# Minibinder design against ribonuclease P protein component

The target is the ribonuclease P protein component from Candidatus Magasanikbacteria.

Target sequence: MLKKTHRLRKSKDYKRLVQNSRSYRFGALSVRVKPNQKNITRVGVVAGIAISKKAVVRNRVRRQLQEIMRLFLKEEKVRQGFDIMVRPDARAISLSYDKLRETLGNILQKVGVYAN

Starting binder: DELIDAFFEFAEYNDNFLDAYVDFYEYYEDGLLSEEIFEDLLRFMFESAKSEEEYYAFYSTYRRARRYFRRYRRRQ

Predicted structure:
């Protein structure tokens, strides 16, 4: 579970992000990233009907991605000062935790927010 | 755009409505927002409403969202 300070929470923050950033897709995941003028990175995971109409399925994948991001932040693998939105599609259902983690790490590297 | 704004009004009420807004925006941006997907999004929001306030928010705006969707289709 992400720390409260690392959560992208307000609907207006999501609106600004989706309307003012490009979606970058790699495999079963896409991300949107924008500098936030704060000293902390905030993360939101959005798992709507694009992944499944079944709530239990959506919630499982959401929790997996939230945990991966929590560990990346704890291990200081993500640069601070960004709002990041992560969105899985249906292909994420069949991926192992390790494959989701690898995919998410690769996307974050490509968009320039992964701290090597 | 009026359709985007209508979906954002839903997003302020609960996390499932926010998820629907983001899904809507992604389909809209990619040019993939079909009538089937649009109605699936509305149904998802209806099924996700849990409070009287959330039901009221949905009922007060969904007909307007459908009207805006018809305009959007004509522009495509």
């Amino acid at each position: 579970m992400l720390k409260k300070t690392h959560r992208l929470r307000k609907s207006k923050d999501y609106k600004r992000l989706v309307q003012n950033s490009r979606s970058y897709r790699f495999g079963a995941l896409s991300v949107r990233v924008k500098p936030n003028q704060k000293n902390i990175t905030r993360v939101g995971v959005v798992a709507g009907i694009a992944i499944s109409k079944k709530a239990v399925v959506r919630n499982r994948v959401r929790r997996q991605l939230q945990e991966i991001m929590r560990l990346f932040l704890k291990e200081e693998k993500v640069r601070q000062g960004f709002d990041i939105m992560v969105r899985p599609d249906a292909r994420a259902i069949s991926l192992s935790y390790d494959k989701l983690r690898e995919t998410l790490g690769n996307i974050l590297q490509k968009v320039g927010v992964y701290a090597n | 755009d009026e359709l985007i704004d209508a979906f954002f009004e839903f997003a302020e009420y609960n996390d499932n409505f926010l998820d629907a807004y983001v899904d809507f925006y992604e389909y809209y941006e990619d040019g993939l927002l079909s009538e089937e997907i649009f109605e699936d999004l509305l149904r998802f929001m209806f099924e996700s409403a849990k409070s009287e306030e959330e039901y009221y928010a949905f009922y007060s705006t969904y007909r307007r969202a459908r009207r805006y969707f018809r305009r959007y289709r004509r522009r495509q």

All structures and binding effects described here are computational predictions rather than measurements.

## Step 1: I4F/D23N/F44Q

I4F/D23N/F44Q underperforms the starting binder in silico, and the variant has no reliable pose. In the starting design, D23 on helix 2 forms a salt bridge with target R87, F44 on helix 3 rests against target I49 and R58, and I4 only grazes the target. Losing the charge or the aromatic ring could each be costly, but the replacements cannot be judged separately.

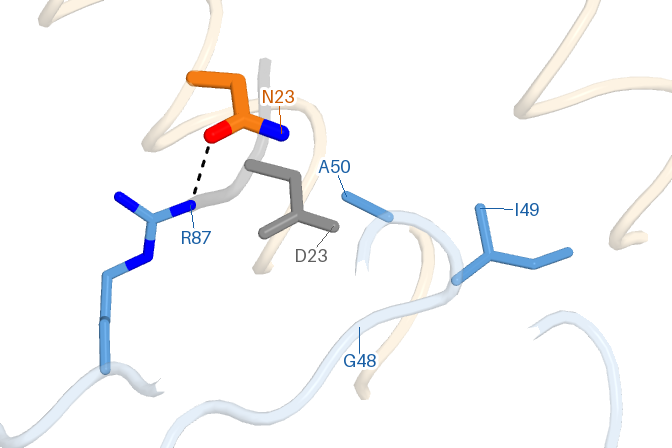
D23N near target G48, I49, A50 and R87, with the old side chain gray, the new one orange and target residues blue. Only one of the repeated predictions is pictured each time, with dashes for its possible hydrogen bonds; some don't hold up in repeat predictions, and the text doesn't count them.

## Step 2: F8E/E29M/S34T

With F8E/E29M/S34T, computed binding goes up sharply, and this variant becomes the current lead. On helix 1, F8 lies against the polar target residues S11, K12 and K15, whereas E8 hydrogen-bonds to S11 and pairs with the positive charge of K15. M29 trades a salt bridge to target R32 for nonpolar contact with target V18. Loop position 34 makes no lasting contact either way. The pose also shifts, bringing binder V22 against target Y14, so the gain belongs to the set as a whole.

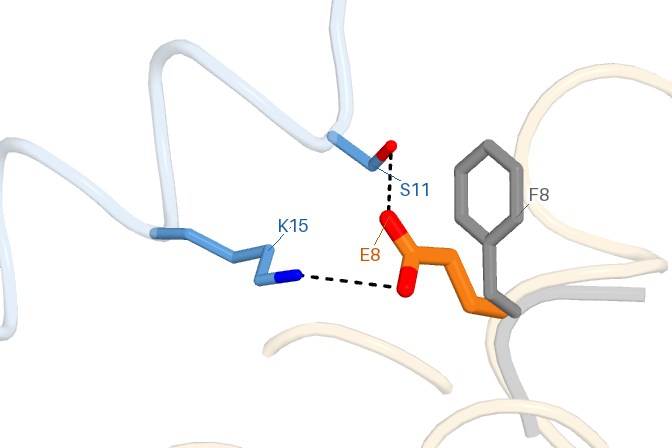
F8E beside target S11 and K15, with the old binder superimposed on the new pose.

## Step 3: E8N

E8N is computed to be unfavorable. Asparagine keeps the hydrogen bond to target S11 but loses the salt bridge to target K15, and binder D40 also parts from target K53. This single replacement suggests that glutamate's charge, and perhaps its reach, matters beyond hydrogen bonding alone.

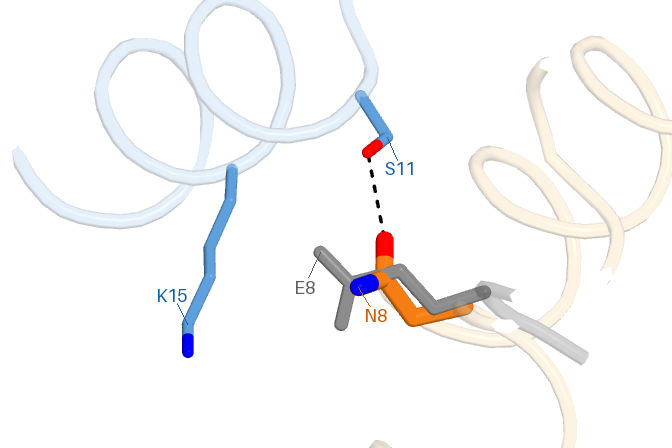
E8N with target S11 and K15.

## Step 4: D19M/F44Y

D19M/F44Y is favored by the calculation and is carried forward. On helix 2, D19 forms a salt bridge with target R62, while the longer, nonpolar M19 lies against target Y14, V46 and R62. Y44 retains the phenylalanine's contacts with target I49 and R58. Better filling of a partly hydrophobic patch may outweigh the lost ion pair, although neither replacement is tested alone.

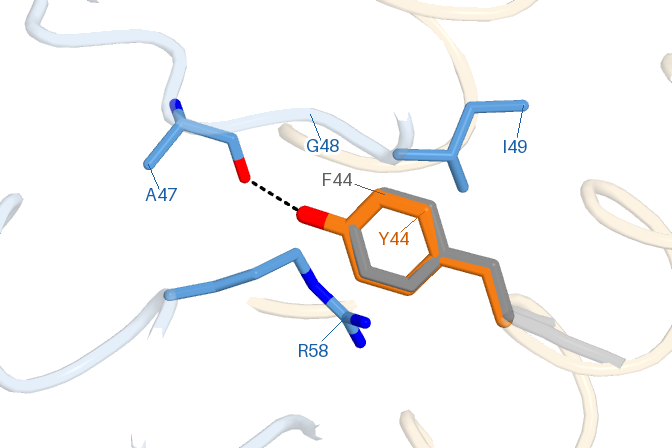
F44Y with target A47, G48, I49 and R58.

## Step 5: E12I/E26Q

E12I/E26Q is predicted to impair binding severely. On helix 2, E26 bridges target R32 and R87; neutral Q26 touches target V18 and R87 but forms neither salt bridge. Binder position 12 goes from marginal contact to no stable contact. The lost arginine pairing is the likelier cause, though both replacements remove negative charge from a binder facing a basic surface.

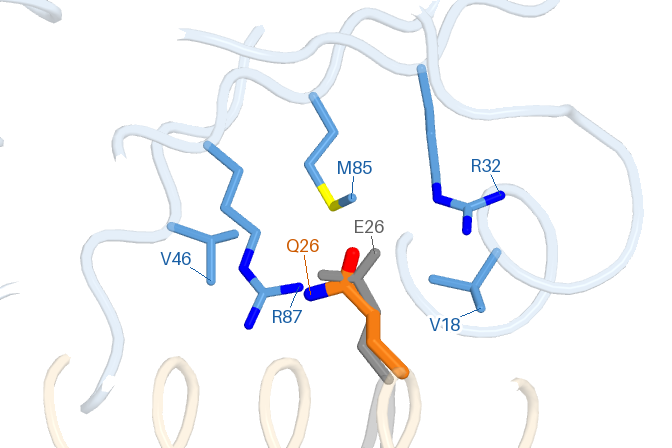
E26Q with target V18, R32, V46, M85 and R87.

## Step 6: Y25Q/D40K

Computed binding goes down steeply with Y25Q/D40K. Y25 on helix 2 covers target K15, V18 and Q19 and hydrogen-bonds to Q19, whereas Q25 retains only the K15 contact. D40 on helix 3 touches target I49 and pairs with target K53; K40 loses both, plausibly through repulsion between the lysines. Either change could account for the decline.

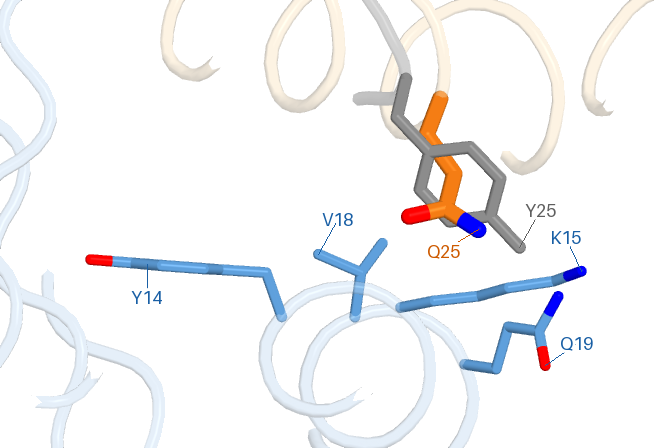
Y25Q with target Y14, K15, V18 and Q19.

## Step 7: V22A/E26R

V22A/E26R is strongly disfavored by the calculation, leaving the binder without a dependable placement. In the current lead, V22 fits against target Y14 and V46. Alanine would offer this patch less nonpolar surface, and R26 would put a positive charge where glutamate pairs with target R32 and R87.

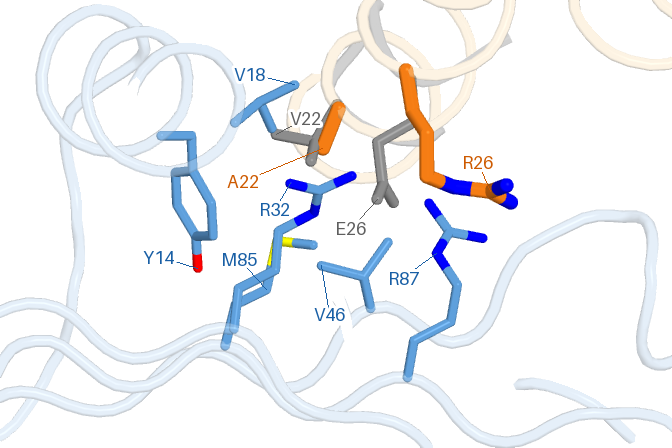
V22A and E26R superimposed on the earlier design's pose, with target Y14, V18, R32, V46, M85 and R87.

## Step 8: E8F/E12R/Y21F

E8F/E12R/Y21F underperforms in silico by a wide margin, and its pose is uncertain. F8 cannot make the glutamate's polar bonds to target S11 and K15, and R12 introduces a positive charge near target R9 and K10. Y21F removes a hydroxyl from a helix 2 ring that rests on target S11 and K15. This step alone cannot apportion the loss.

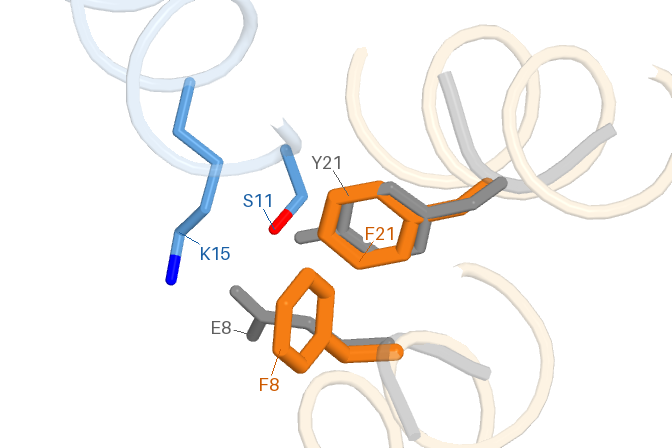
E8F and Y21F superimposed on the earlier design's pose, with target S11 and K15.

## Step 9: Y21F

Y21F on its own is predicted to improve binding and becomes the current lead. The ring stays against target S11 and K15, and binder E8 gains packing against S11. The tyrosine hydroxyl has no hydrogen bond to the target in the preceding lead, so removing it may avoid burying an unpaired polar group. The loss in step 8 therefore probably arises from E8F, E12R or both.

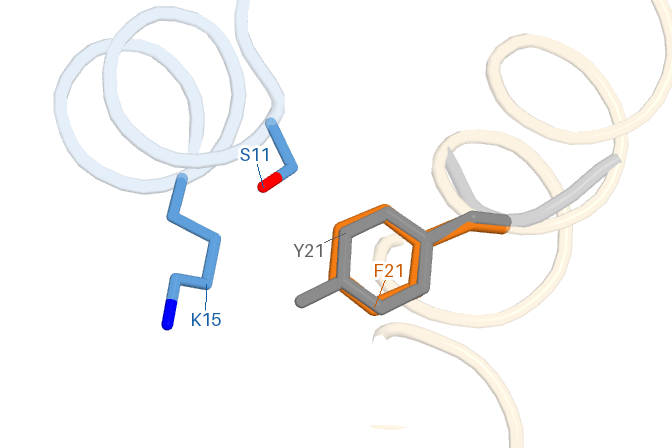
Y21F with target S11 and K15.

## Step 10: A11Q/L18I/E47V

A11Q/L18I/E47V is computed to be highly unfavorable, and no convincing pose emerges. In the current lead, A11 on helix 1 just brushes target S11, L18 on helix 2 contacts target R9, S11 and Y14, and E47 on helix 3 pairs with target R58. Added bulk at 11, altered branching at 18 and lost charge at 47 are all possible causes.

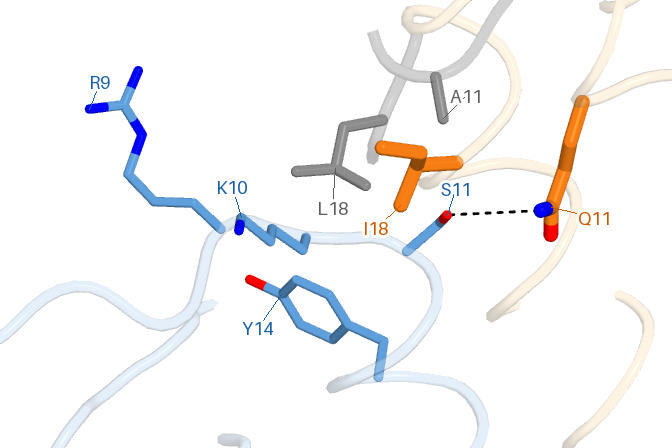
L18I and A11Q with target R9, K10, S11 and Y14.

## Step 11: L18F

L18F sends computed binding far down. The ring keeps leucine's target partners and adds K10, but binder M19 loses target Y14, and binder Y27 and D40 lose target I49. The larger side chain may push the binder out of its close fit, at a cost that the added contact does not repay.

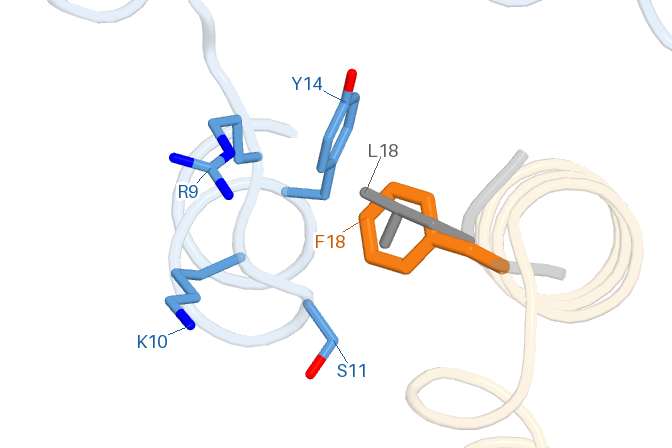
L18F with target R9, K10, S11 and Y14.

## Step 12: A11L/D23Y/Y25F

The calculation heavily disfavors A11L/D23Y/Y25F and cannot settle on a pose. In the current lead, D23 sits against target G48, hydrogen-bonds to the backbone of target I49 and pairs with target R87, a role poorly suited to a bulky, neutral tyrosine. F25 lacks the hydroxyl to bond with target Q19, and L11 adds bulk near target S11. Their individual effects remain unresolved.

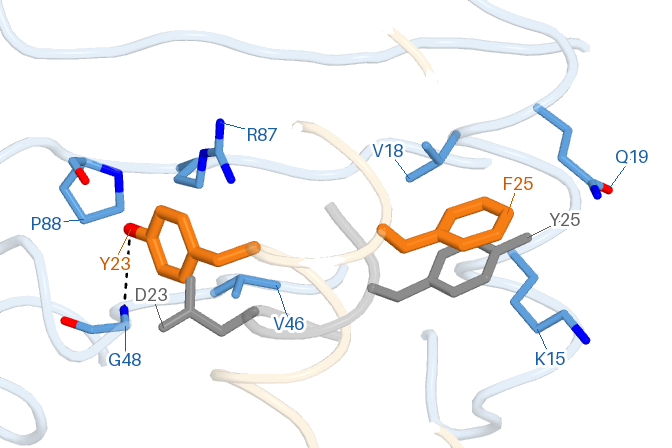
D23Y and Y25F with target K15, V18, Q19, V46, G48, R87 and P88.

## Step 13: Y25M/E47R

Y25M/E47R is predicted to impair binding substantially. M25 still lies along target K15, V18 and Q19, but without tyrosine's hydrogen bond to Q19. R47 gives up the salt bridge to target R58 and makes no persistent contact, as might be expected between like charges. Preserved packing at position 25 appears insufficient when both polar links are removed.

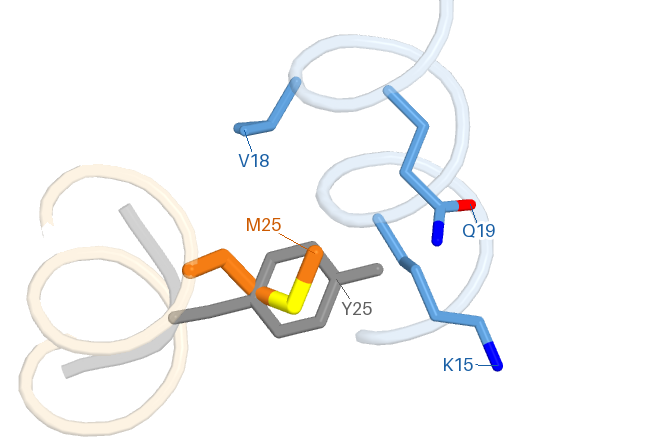
Y25M with target K15, V18 and Q19.

## Step 14: F21V/E26L/Y44R

F21V/E26L/Y44R markedly underperforms the current lead in silico. V21 no longer reaches target S11 or K15. L26 touches target V18, M85 and R87 but forfeits both salt bridges. R44 brings a like charge close to target R58 and loses the hydrogen bond that Y44 makes to the backbone of target A47 in the current lead. All three may contribute.

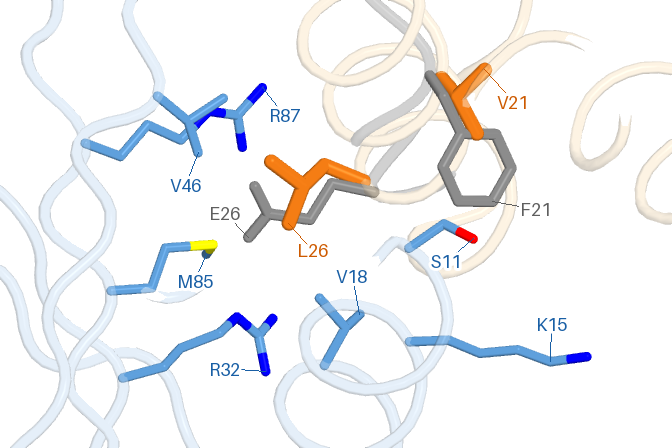
E26L and F21V with target S11, K15, V18, R32, V46, M85 and R87.

## Step 15: A11I

Computed binding goes down considerably with A11I. Isoleucine makes fuller contact with target S11 than alanine does, yet binder E8, M19 and E26 lose packing against target K15, R62 and V18, respectively. A larger residue here may act as a wedge, an inference consistent with the glutamine and leucine variants of steps 10 and 12.

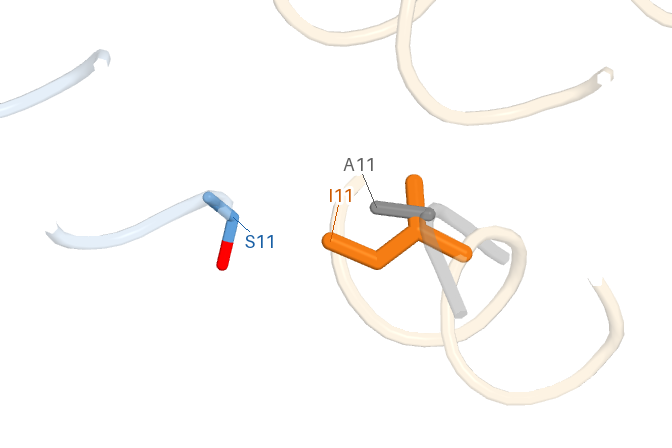
A11I with target S11.

## Step 16: F21Q

F21Q is computed to be strongly unfavorable. Glutamine hydrogen-bonds to target S11 but gives up the ring's packing against target S11 and K15, while binder E8 loses its own hydrogen bond to S11. The two binder residues may compete for that serine, and the new bond appears to be a poor substitute for an aromatic surface.

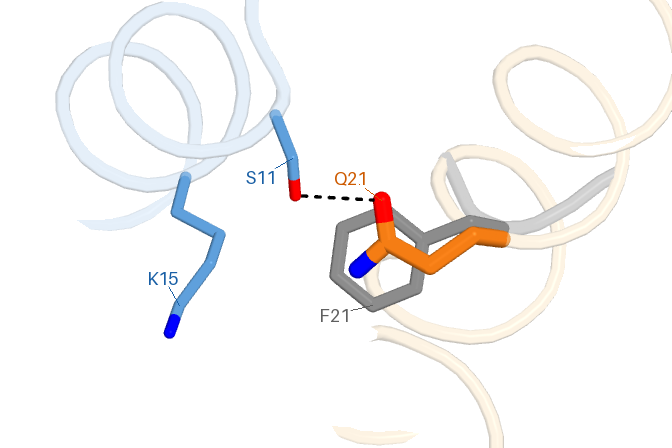
F21Q with target S11 and K15.

## Step 17: Y25W/E26D/Y44T

Y25W/E26D/Y44T is predicted to impair binding greatly, and the binder cannot be placed with confidence. W25 would enlarge the ring beside target K15, V18 and Q19. D26 keeps its charge but may be too short to span target R32 and R87, and T44 offers less surface to target I49 and R58. These explanations are tentative.

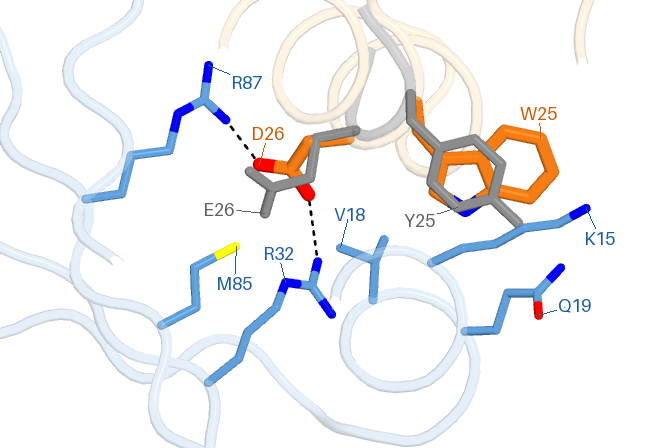
E26D and Y25W with target K15, V18, Q19, R32, M85 and R87.

## Best design and target preferences

The best design is the step 9 variant, F8E/D19M/Y21F/E29M/S34T/F44Y. It far outperforms the starting binder in silico and has a confidently predicted interface.

Final binder: DELIDAFEEFAEYNDNFLMAFVDFYEYYMDGLLTEEIFEDLLRYMFESAKSEEEYYAFYSTYRRARRYFRRYRRRQ

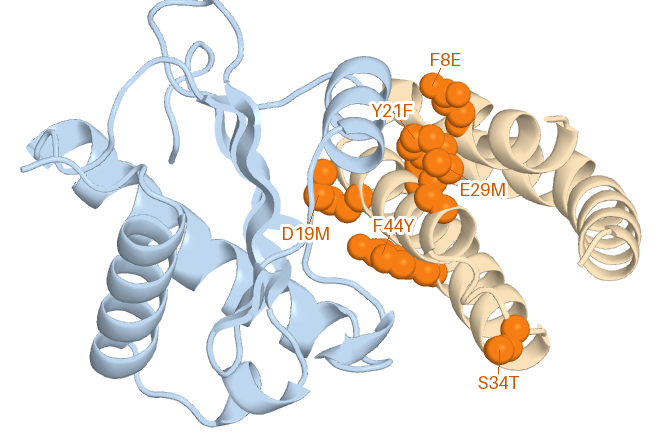
The final complex, with the target pale blue, the binder pale orange and side chains that differ from the start shown as orange spheres.

The predictions favor acidic binder residues facing the target's basic side chains: E8 with K15, D23 with R87, E26 with R32 and R87, D40 with K53, and E47 with R58. Only position 8 is tested alone; support for the others comes from combined replacements.

Helix 2 supplies most of the nonpolar contact. The calculations favor leucine at 18, methionine at 19 and valine at 22 around target Y14 and V46, phenylalanine at 21 against target S11 and K15, and methionine at 29 against target V18. Tyrosines at 25 and 44 combine packing with hydrogen bonds to target Q19 and the A47 backbone, respectively, and binder Y27, L41 and Y44 gather around target I49.

The predictions argue against neutralizing or reversing the paired acidic residues, placing positive charge near the target's lysines and arginines, enlarging binder A11 or L18, and exchanging the ring of binder F21 for a smaller or polar side chain.